The binder covers a compact patch of the target where two helices meet through a short, glycine-rich loop. Glycine has no side chain, so much of this surface is exposed backbone, with arginines on either side. The target is an HTH iclR-type domain-containing protein from Myxococcota, and the binder is an antibody Fv.

Target sequence: MTTHKRTTSEEAIALLGSVHELSRANLPIDLGVLAGRLGWGVGRVIRVLSHLEKKGLADRGRCRLSLAGLAVATMLEASRATAAA

Starting design: VH: DVQLQESGPSLVKPSQTLSLTCSVTGDSVSNSSWSWIRKFPGNRLEYMGYVSISGDAIYNPSLKSRISITRDTSKNQYYLDLNSVTTEDTATYYCANSNLEYWGQGTLVTVSA VL: DIVLTQSPATLSVTPGNSVSLSCRASQSILNVLHWYQQKSHESPRLLIKFASKRESGIPSRFSGSGSGTDFTLSINSVETEDFGMYFCQQSYQEIGTFGGGTKLEIK

Predicted structure:
């Protein structure tokens, strides 16, 4: 059964995190790299990235975060570091 | 430069498990997602599956849970296990990164009684 | 599953002439279509990714076009080293699929 997929918060957080991690590491960021890293098809990466773009958190064409997206990703990173400590 | 090399048996009997190893050099196996692809006689290619950076595996549904792809980060290798093979599994098997940019040389595996 | 249909199955061409190879997807895959070359006794070689982006080191005589369901690989002025198999592949899905291939052979 084919349905229109909605983007979940978990997917949005995962993609935000992956783009941020690659950015910080100065590693290549493109649709294929993100797909392989997340274990997703490129179609799913595009859908989730488009969702982030609608929220003002990413630039789909350039596979990078906006300033707002960077702020969110940094905040999520800090939350993970505190929980792991 | 990333290099991949397949190794394993060239002949497997029907009903047995085909087990192959891919040795990766030039990158850590934990830094990328890694796949297995096969080419049947007659030039038909099939993407078998991949192991993601997290260690989870994604499989082609046509392989009906016969397939297992795993990795060993300490040896910088990843593996294919294909259970209950038949002569229809005769193919050249390739390891590659999940984006299919880097390929091993391929290894012919014949399934024959 | 997304089926990729390549045509023609075989293309006979005299070196110096130009050719176009077709790949049709059973449903839209946006531009998530890649082209590979495989010569005898070699592994596949990525030529074009995302329909039109030539991979580093690939001669400019190779170009790709299309989106949605219809895609074309063009080779201007075919050289003798270009003969072999050509495959399209989609990675829109988590497990991508390949076309059946086009054999490019000397006329």

Binder residues are marked HC (heavy chain) or LC (light chain), and unmarked residues belong to the target. Numbering runs sequentially along each chain, without an antibody numbering scheme. All structures and binding changes here are computed by a model, not measured. Each candidate is compared with the parent, the best design up to that point.

What happens with HC S to D at position 98 and LC S to R at position 91?

Prediction: Computed binding goes down. In the parent, HC S98 grazes G36 and LC S91 makes a backbone hydrogen bond with V42. The candidate has no reliable pose, so neither new charge can be singled out.

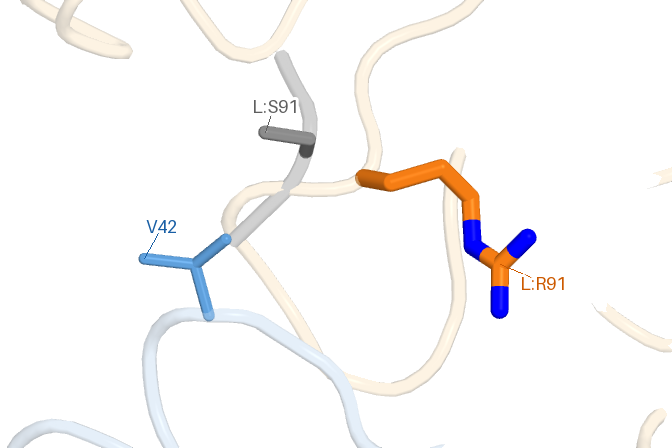
LC S to R at position 91 near V42, with the old side chain gray, the new one orange and target residues blue. Here and below, any dashes link polar atoms that lie close in one sampled model; some don't hold up in repeat predictions, and the text doesn't count them.

How about HC Y to S at position 50 with LC F to L at position 50?

Prediction: Computed binding holds level, and the parent stays. The HC tyrosine's hydrogen bond and packing with G39 disappear, as does the LC ring's contact with L31. A new backbone bond between HC S33 and G36 may compensate.

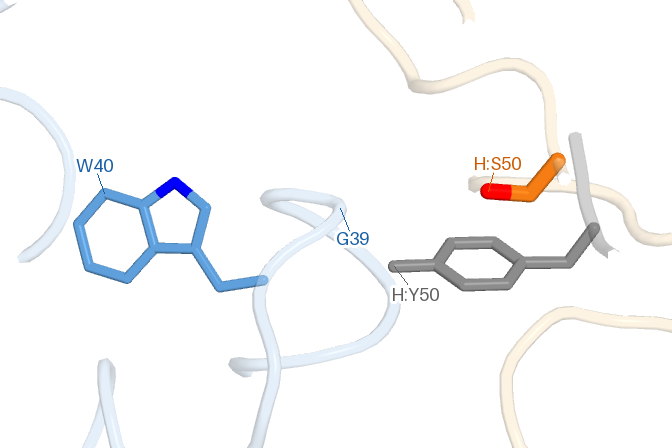
HC Y to S at position 50, with G39 and W40.

What follows from HC S to H at position 52 and LC S to F at position 91?

Prediction: Computed binding falls. Rings replace small serines beside G36 and V42. Crowding is possible, but the model finds no dependable placement to show it.

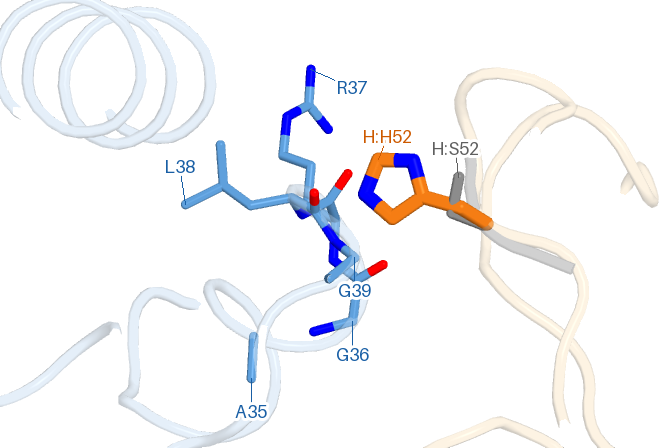
HC S to H at position 52, laid onto the parent's pose beside A35 through G39.

What does HC S to Y at position 98 do alone?

Prediction: Computed binding goes up, and this candidate becomes the parent. Where serine only brushed G36, this CDR-H3 tyrosine rests against A35, G36 and W40 and hydrogen bonds to the backbone of W40 and G41. A flat ring with a polar tip seems well suited to such exposed backbone.

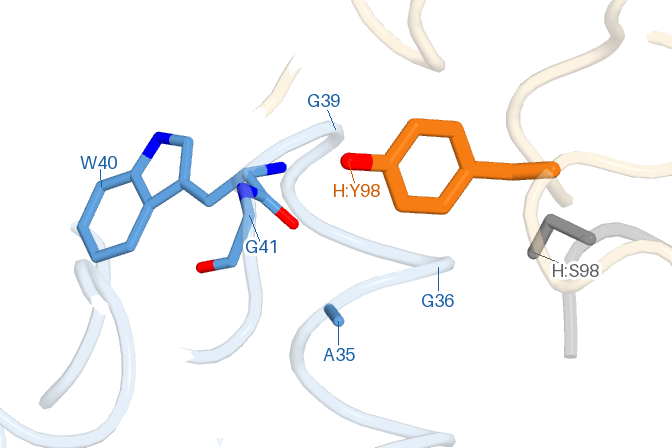
HC S to Y at position 98, with A35, G36, G39, W40 and G41.

What about HC S to R at position 33, LC F to L at position 50 and LC E to R at position 94?

Prediction: Computed binding drops sharply, with no trustworthy pose. In the parent these positions bond to G36, contact V42 and form a salt bridge with R44, respectively. Arginine facing R44 could be repelled, though its effect is not isolated.

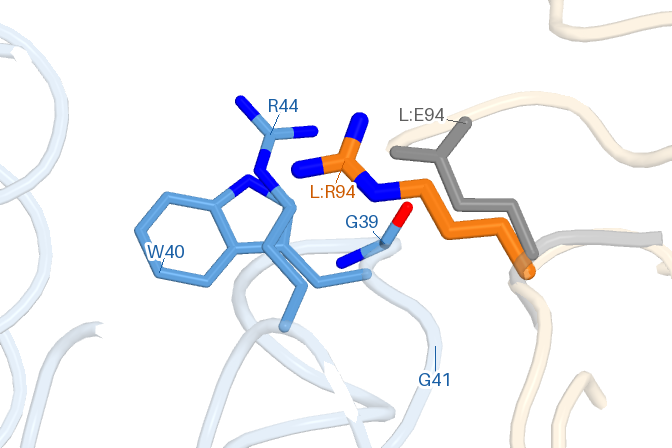
LC E to R at position 94, laid onto the parent's pose near W40 and R44.

How does HC Y to T at position 50 fare alongside LC V to Y at position 32 and LC F to Y at position 50?

Prediction: Down goes computed binding. The substitutions remove the tyrosine that bonds to G39 and enlarge both LC side chains lying against V42. The new pose is too uncertain to explain the loss.

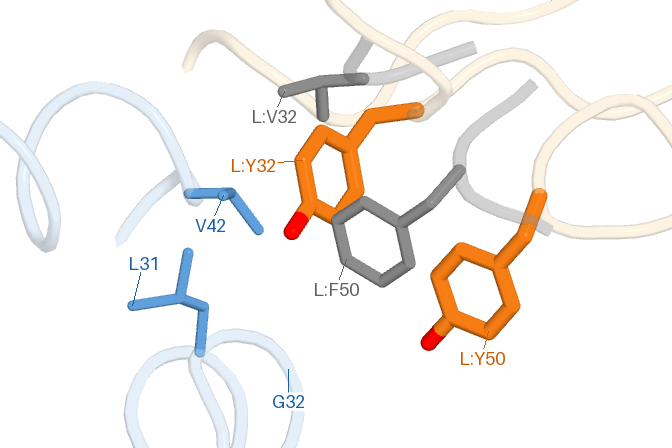
LC V to Y at position 32 and F to Y at position 50, near L31, G32 and V42.

What comes of three LC substitutions, Y to F at position 92, Q to D at position 93 and E to D at position 94?

Prediction: Computed binding rises greatly, making this the new parent. Within CDR-L3, LC F92 keeps the backbone bonds to V42 and G43, and LC D93 still only skims G41. LC D94 keeps the R44 salt bridge but trades packing on W40 for a hydrogen bond to the G41 backbone. HC Y98 also gains contact with G39. This candidate alone cannot apportion the credit.

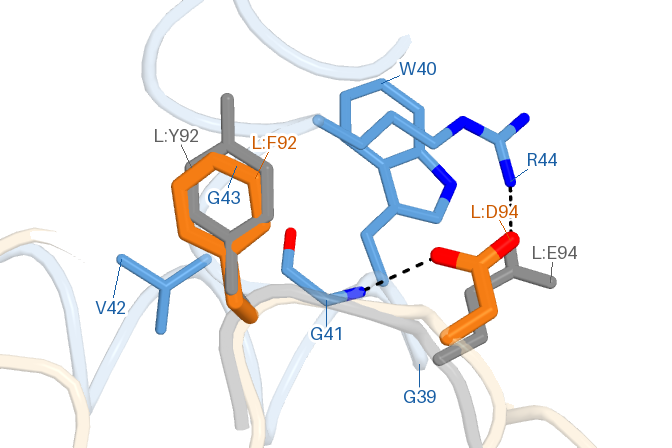
LC Y to F at position 92 and E to D at position 94, beside G39 through R44.

What if LC position 94 goes back from D to E?

Prediction: Computed binding goes down steeply. Glutamate still pairs with R44, but lies against W40 instead of bonding to G41, and LC F92 loses its bond to V42. Charge alone is evidently insufficient: the shorter aspartate seems to place its carboxylate where it can serve both G41 and R44.

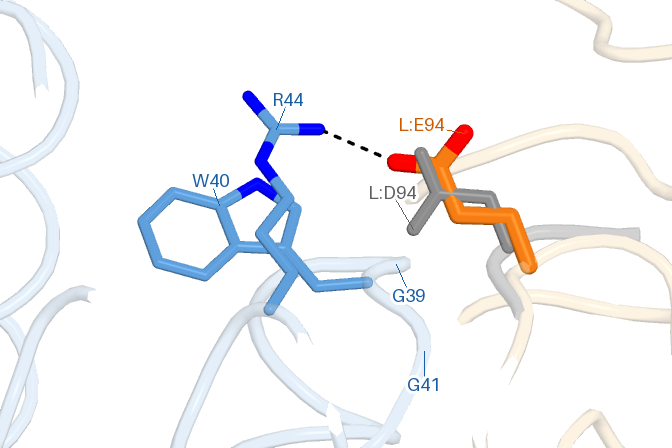
LC D to E at position 94, with G39, W40, G41 and R44.

Where do LC F to Y at position 50, F to L at position 92 and D to S at position 94 lead?

Prediction: To a large fall in computed binding. LC Y50 loosens the packing on G32 and V42, and LC S94 loses both the G41 bond and the salt bridge. LC L92 preserves its predecessor's contacts, making it the least likely cause.

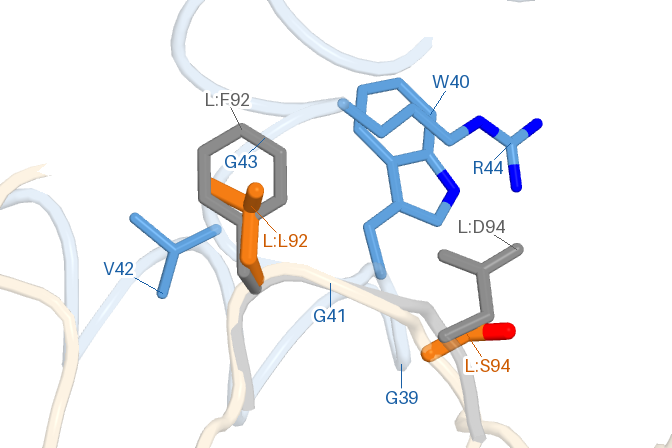
LC F to L at position 92 and D to S at position 94, beside G39 through R44.

And LC D to S at position 94 by itself?

Prediction: Computed binding again goes far down. Short, uncharged serine hardly meets G41 and cannot replace the salt bridge to R44. LC F92 also loses its V42 bond, while LC F50 picks up L31. Together with the glutamate result, this suggests that both length and charge matter here.

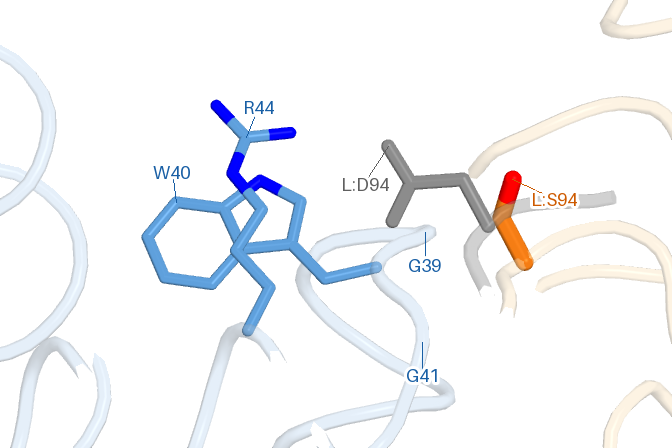
LC D to S at position 94, with G39, W40, G41 and R44.

What is the effect of LC F to Y at position 92?

Prediction: Computed binding is about unchanged, so phenylalanine stays. Either ring's residue packs against G43 and bonds to its backbone. The V42 bond disappears at no evident cost, so its loss probably does not explain the declines at LC position 94.

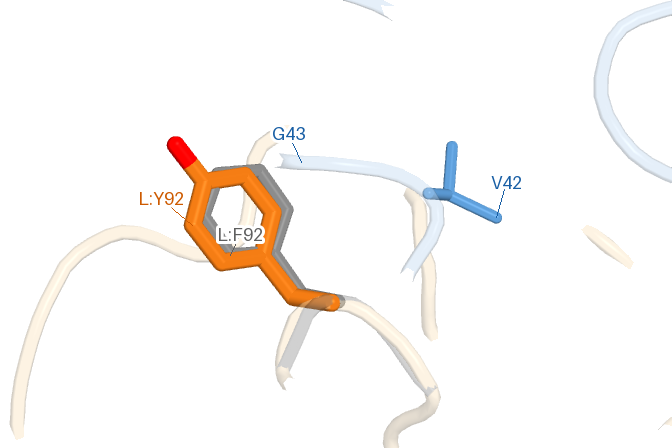
LC F to Y at position 92, with V42 and G43.

What about pairing HC Y to S at position 98 with LC D to S at position 94?

Prediction: Computed binding sinks a long way. The bonds from these positions to W40, G41 and R44 vanish, the pose shifts, and LC F50 leaves G32 and V42. New contacts with G32, G36 and I46 apparently cannot make up the difference.

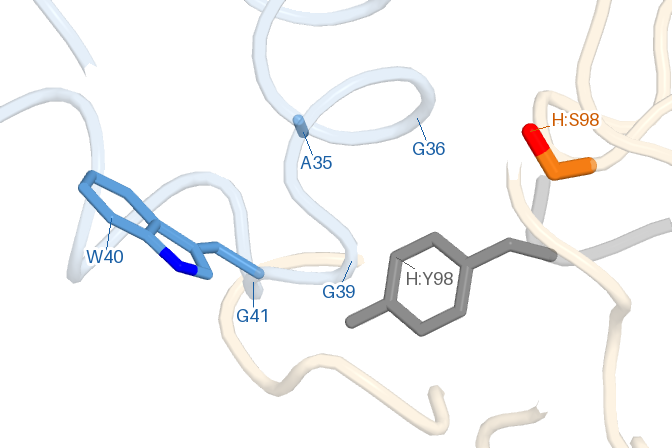
HC Y to S at position 98, with A35, G36, G39, W40 and G41.

How does HC Y to L at position 98 compare?

Prediction: The decline in computed binding is large. Leucine rests on G36 alone, giving up tyrosine's broad packing and backbone bonds. HC N99 also loses a hydrogen bond to G32, and LC F50 leaves V42. A branched hydrophobic side chain seems a poor stand-in for the flat ring.

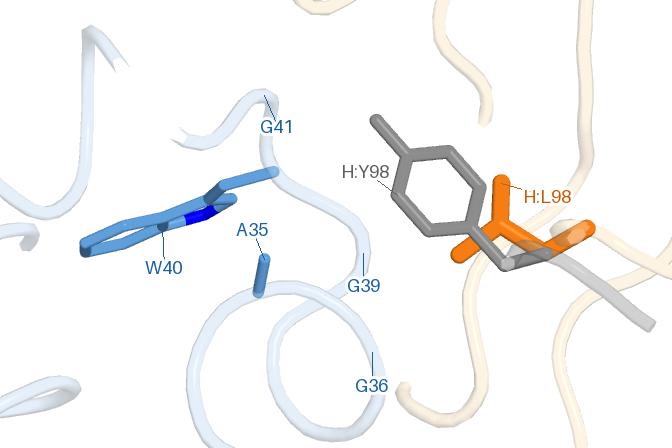
HC Y to L at position 98, with A35, G36, G39, W40 and G41.

What results from HC Y to N at position 50, I to W at position 53 and Y to F at position 98?

Prediction: Computed binding stays much the same, and the parent is kept. HC N50 largely lets go of G39, HC W53 extends the R37 contact to L38, and HC S33 gains a bond to R37. HC F98 covers A35, G36, G39 and W40 without hydrogen bonds. The ring may matter more than the hydroxyl, although the other gains could mask a loss.

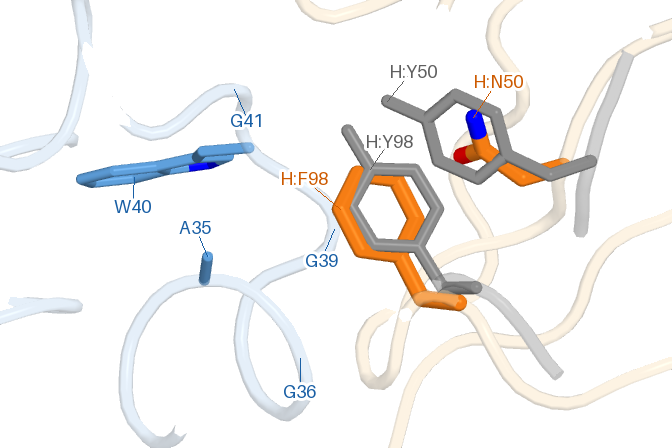
HC Y to F at position 98 and Y to N at position 50, near G36, G39 and W40.

What of HC I to Y at position 53, HC Y to S at position 98 and LC D to E at position 93?

Prediction: Computed binding goes down. HC Y53 reaches L38 as well as R37, and LC E93 remains peripheral near M1 and G41. HC S98 gives up the ring's packing and hydrogen bonds, the likeliest source of the decline.

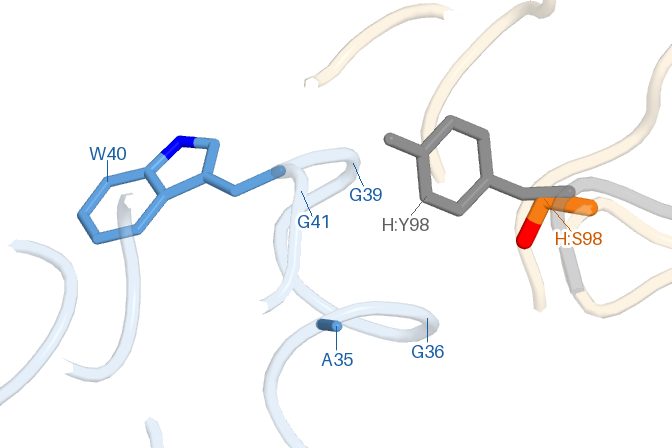
HC Y to S at position 98, with A35, G36, G39, W40 and G41.

What happens with HC S to W at position 32 and I to R at position 53?

Prediction: Up goes computed binding, and both substitutions enter the parent. In CDR-H1, tryptophan spreads over V33, G36 and R37, where serine only grazed G36. In CDR-H2, arginine keeps isoleucine's packing on R37 and adds a salt bridge to E21. Together these seem to outweigh the like charge near R37 and the loss of LC contacts from F50 to G32 and from F92 to V42.

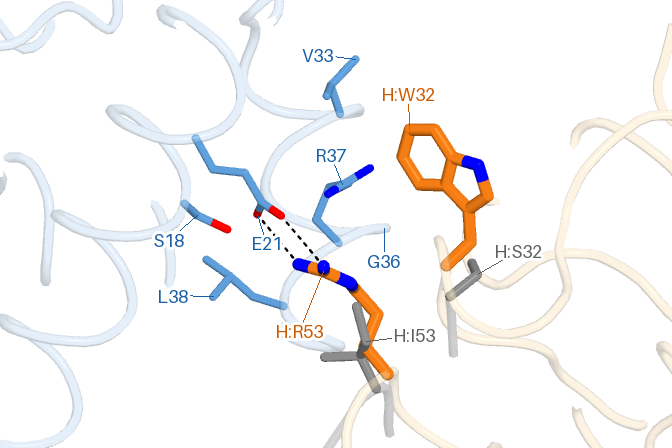
HC S to W at position 32 and I to R at position 53, near E21, V33, G36 and R37.

How do HC N to I at position 99 and LC S to F at position 91 fare?

Prediction: Computed binding decreases. HC I99 touches G32 but cannot make asparagine's hydrogen bond, and HC Y98 loses its bond to W40. LC F91 offers only the same V42 backbone bond as serine. The lost polar contacts may be responsible, though neither substitution is isolated.

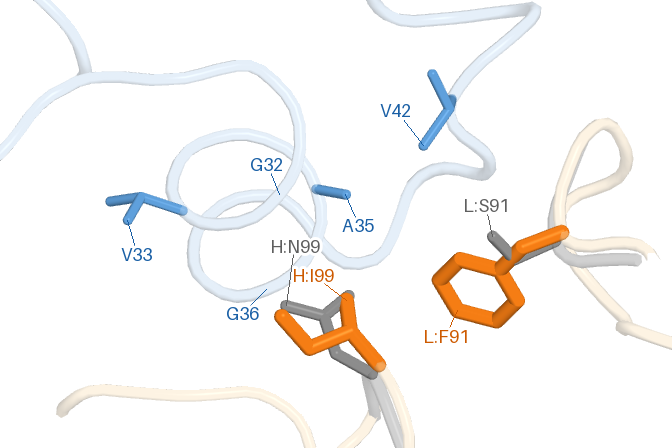
HC N to I at position 99 and LC S to F at position 91, near G32, G36 and V42.

The best design overall carries HC W32, R53 and Y98 with LC F92, D93 and D94. Its computed binding is far above the start's, and its predicted interface is confident.

Final design: VH: DVQLQESGPSLVKPSQTLSLTCSVTGDSVSNWSWSWIRKFPGNRLEYMGYVSRSGDAIYNPSLKSRISITRDTSKNQYYLDLNSVTTEDTATYYCANYNLEYWGQGTLVTVSA VL: DIVLTQSPATLSVTPGNSVSLSCRASQSILNVLHWYQQKSHESPRLLIKFASKRESGIPSRFSGSGSGTDFTLSINSVETEDFGMYFCQQSFDDIGTFGGGTKLEIK

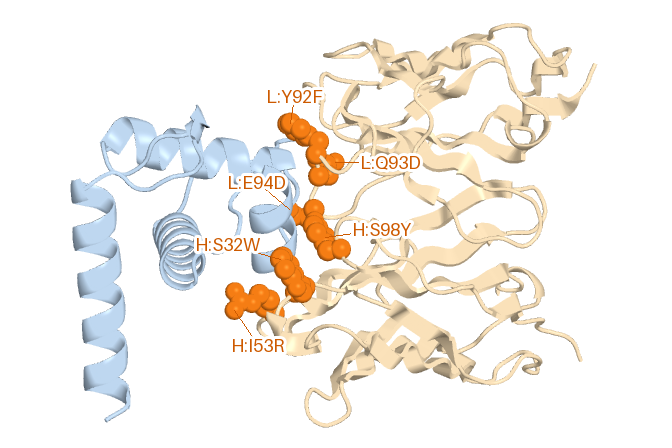
The final complex, with the target pale blue, the binder pale orange and side chains that differ from the start as orange spheres.

For this target, the predictions most clearly favor an aromatic ring at HC position 98, with tyrosine covering A35, G36, G39 and W40, and aspartate at LC position 94, linking the G41 backbone and R44. As a pair, HC W32 and R53 extend the interface along the helix and out to E21. HC S33 and N99 supply supporting backbone hydrogen bonds, and LC V32 and F50 give V42 hydrophobic cover. LC position 92 accepts either phenylalanine or tyrosine, while HC position 50 appears replaceable in some combinations.

The predictions disfavor serine or leucine at HC position 98 and glutamate or serine at LC position 94. Arginine facing R44 and bulky residues at LC position 91 also warrant caution, although they appear only in combination with other substitutions.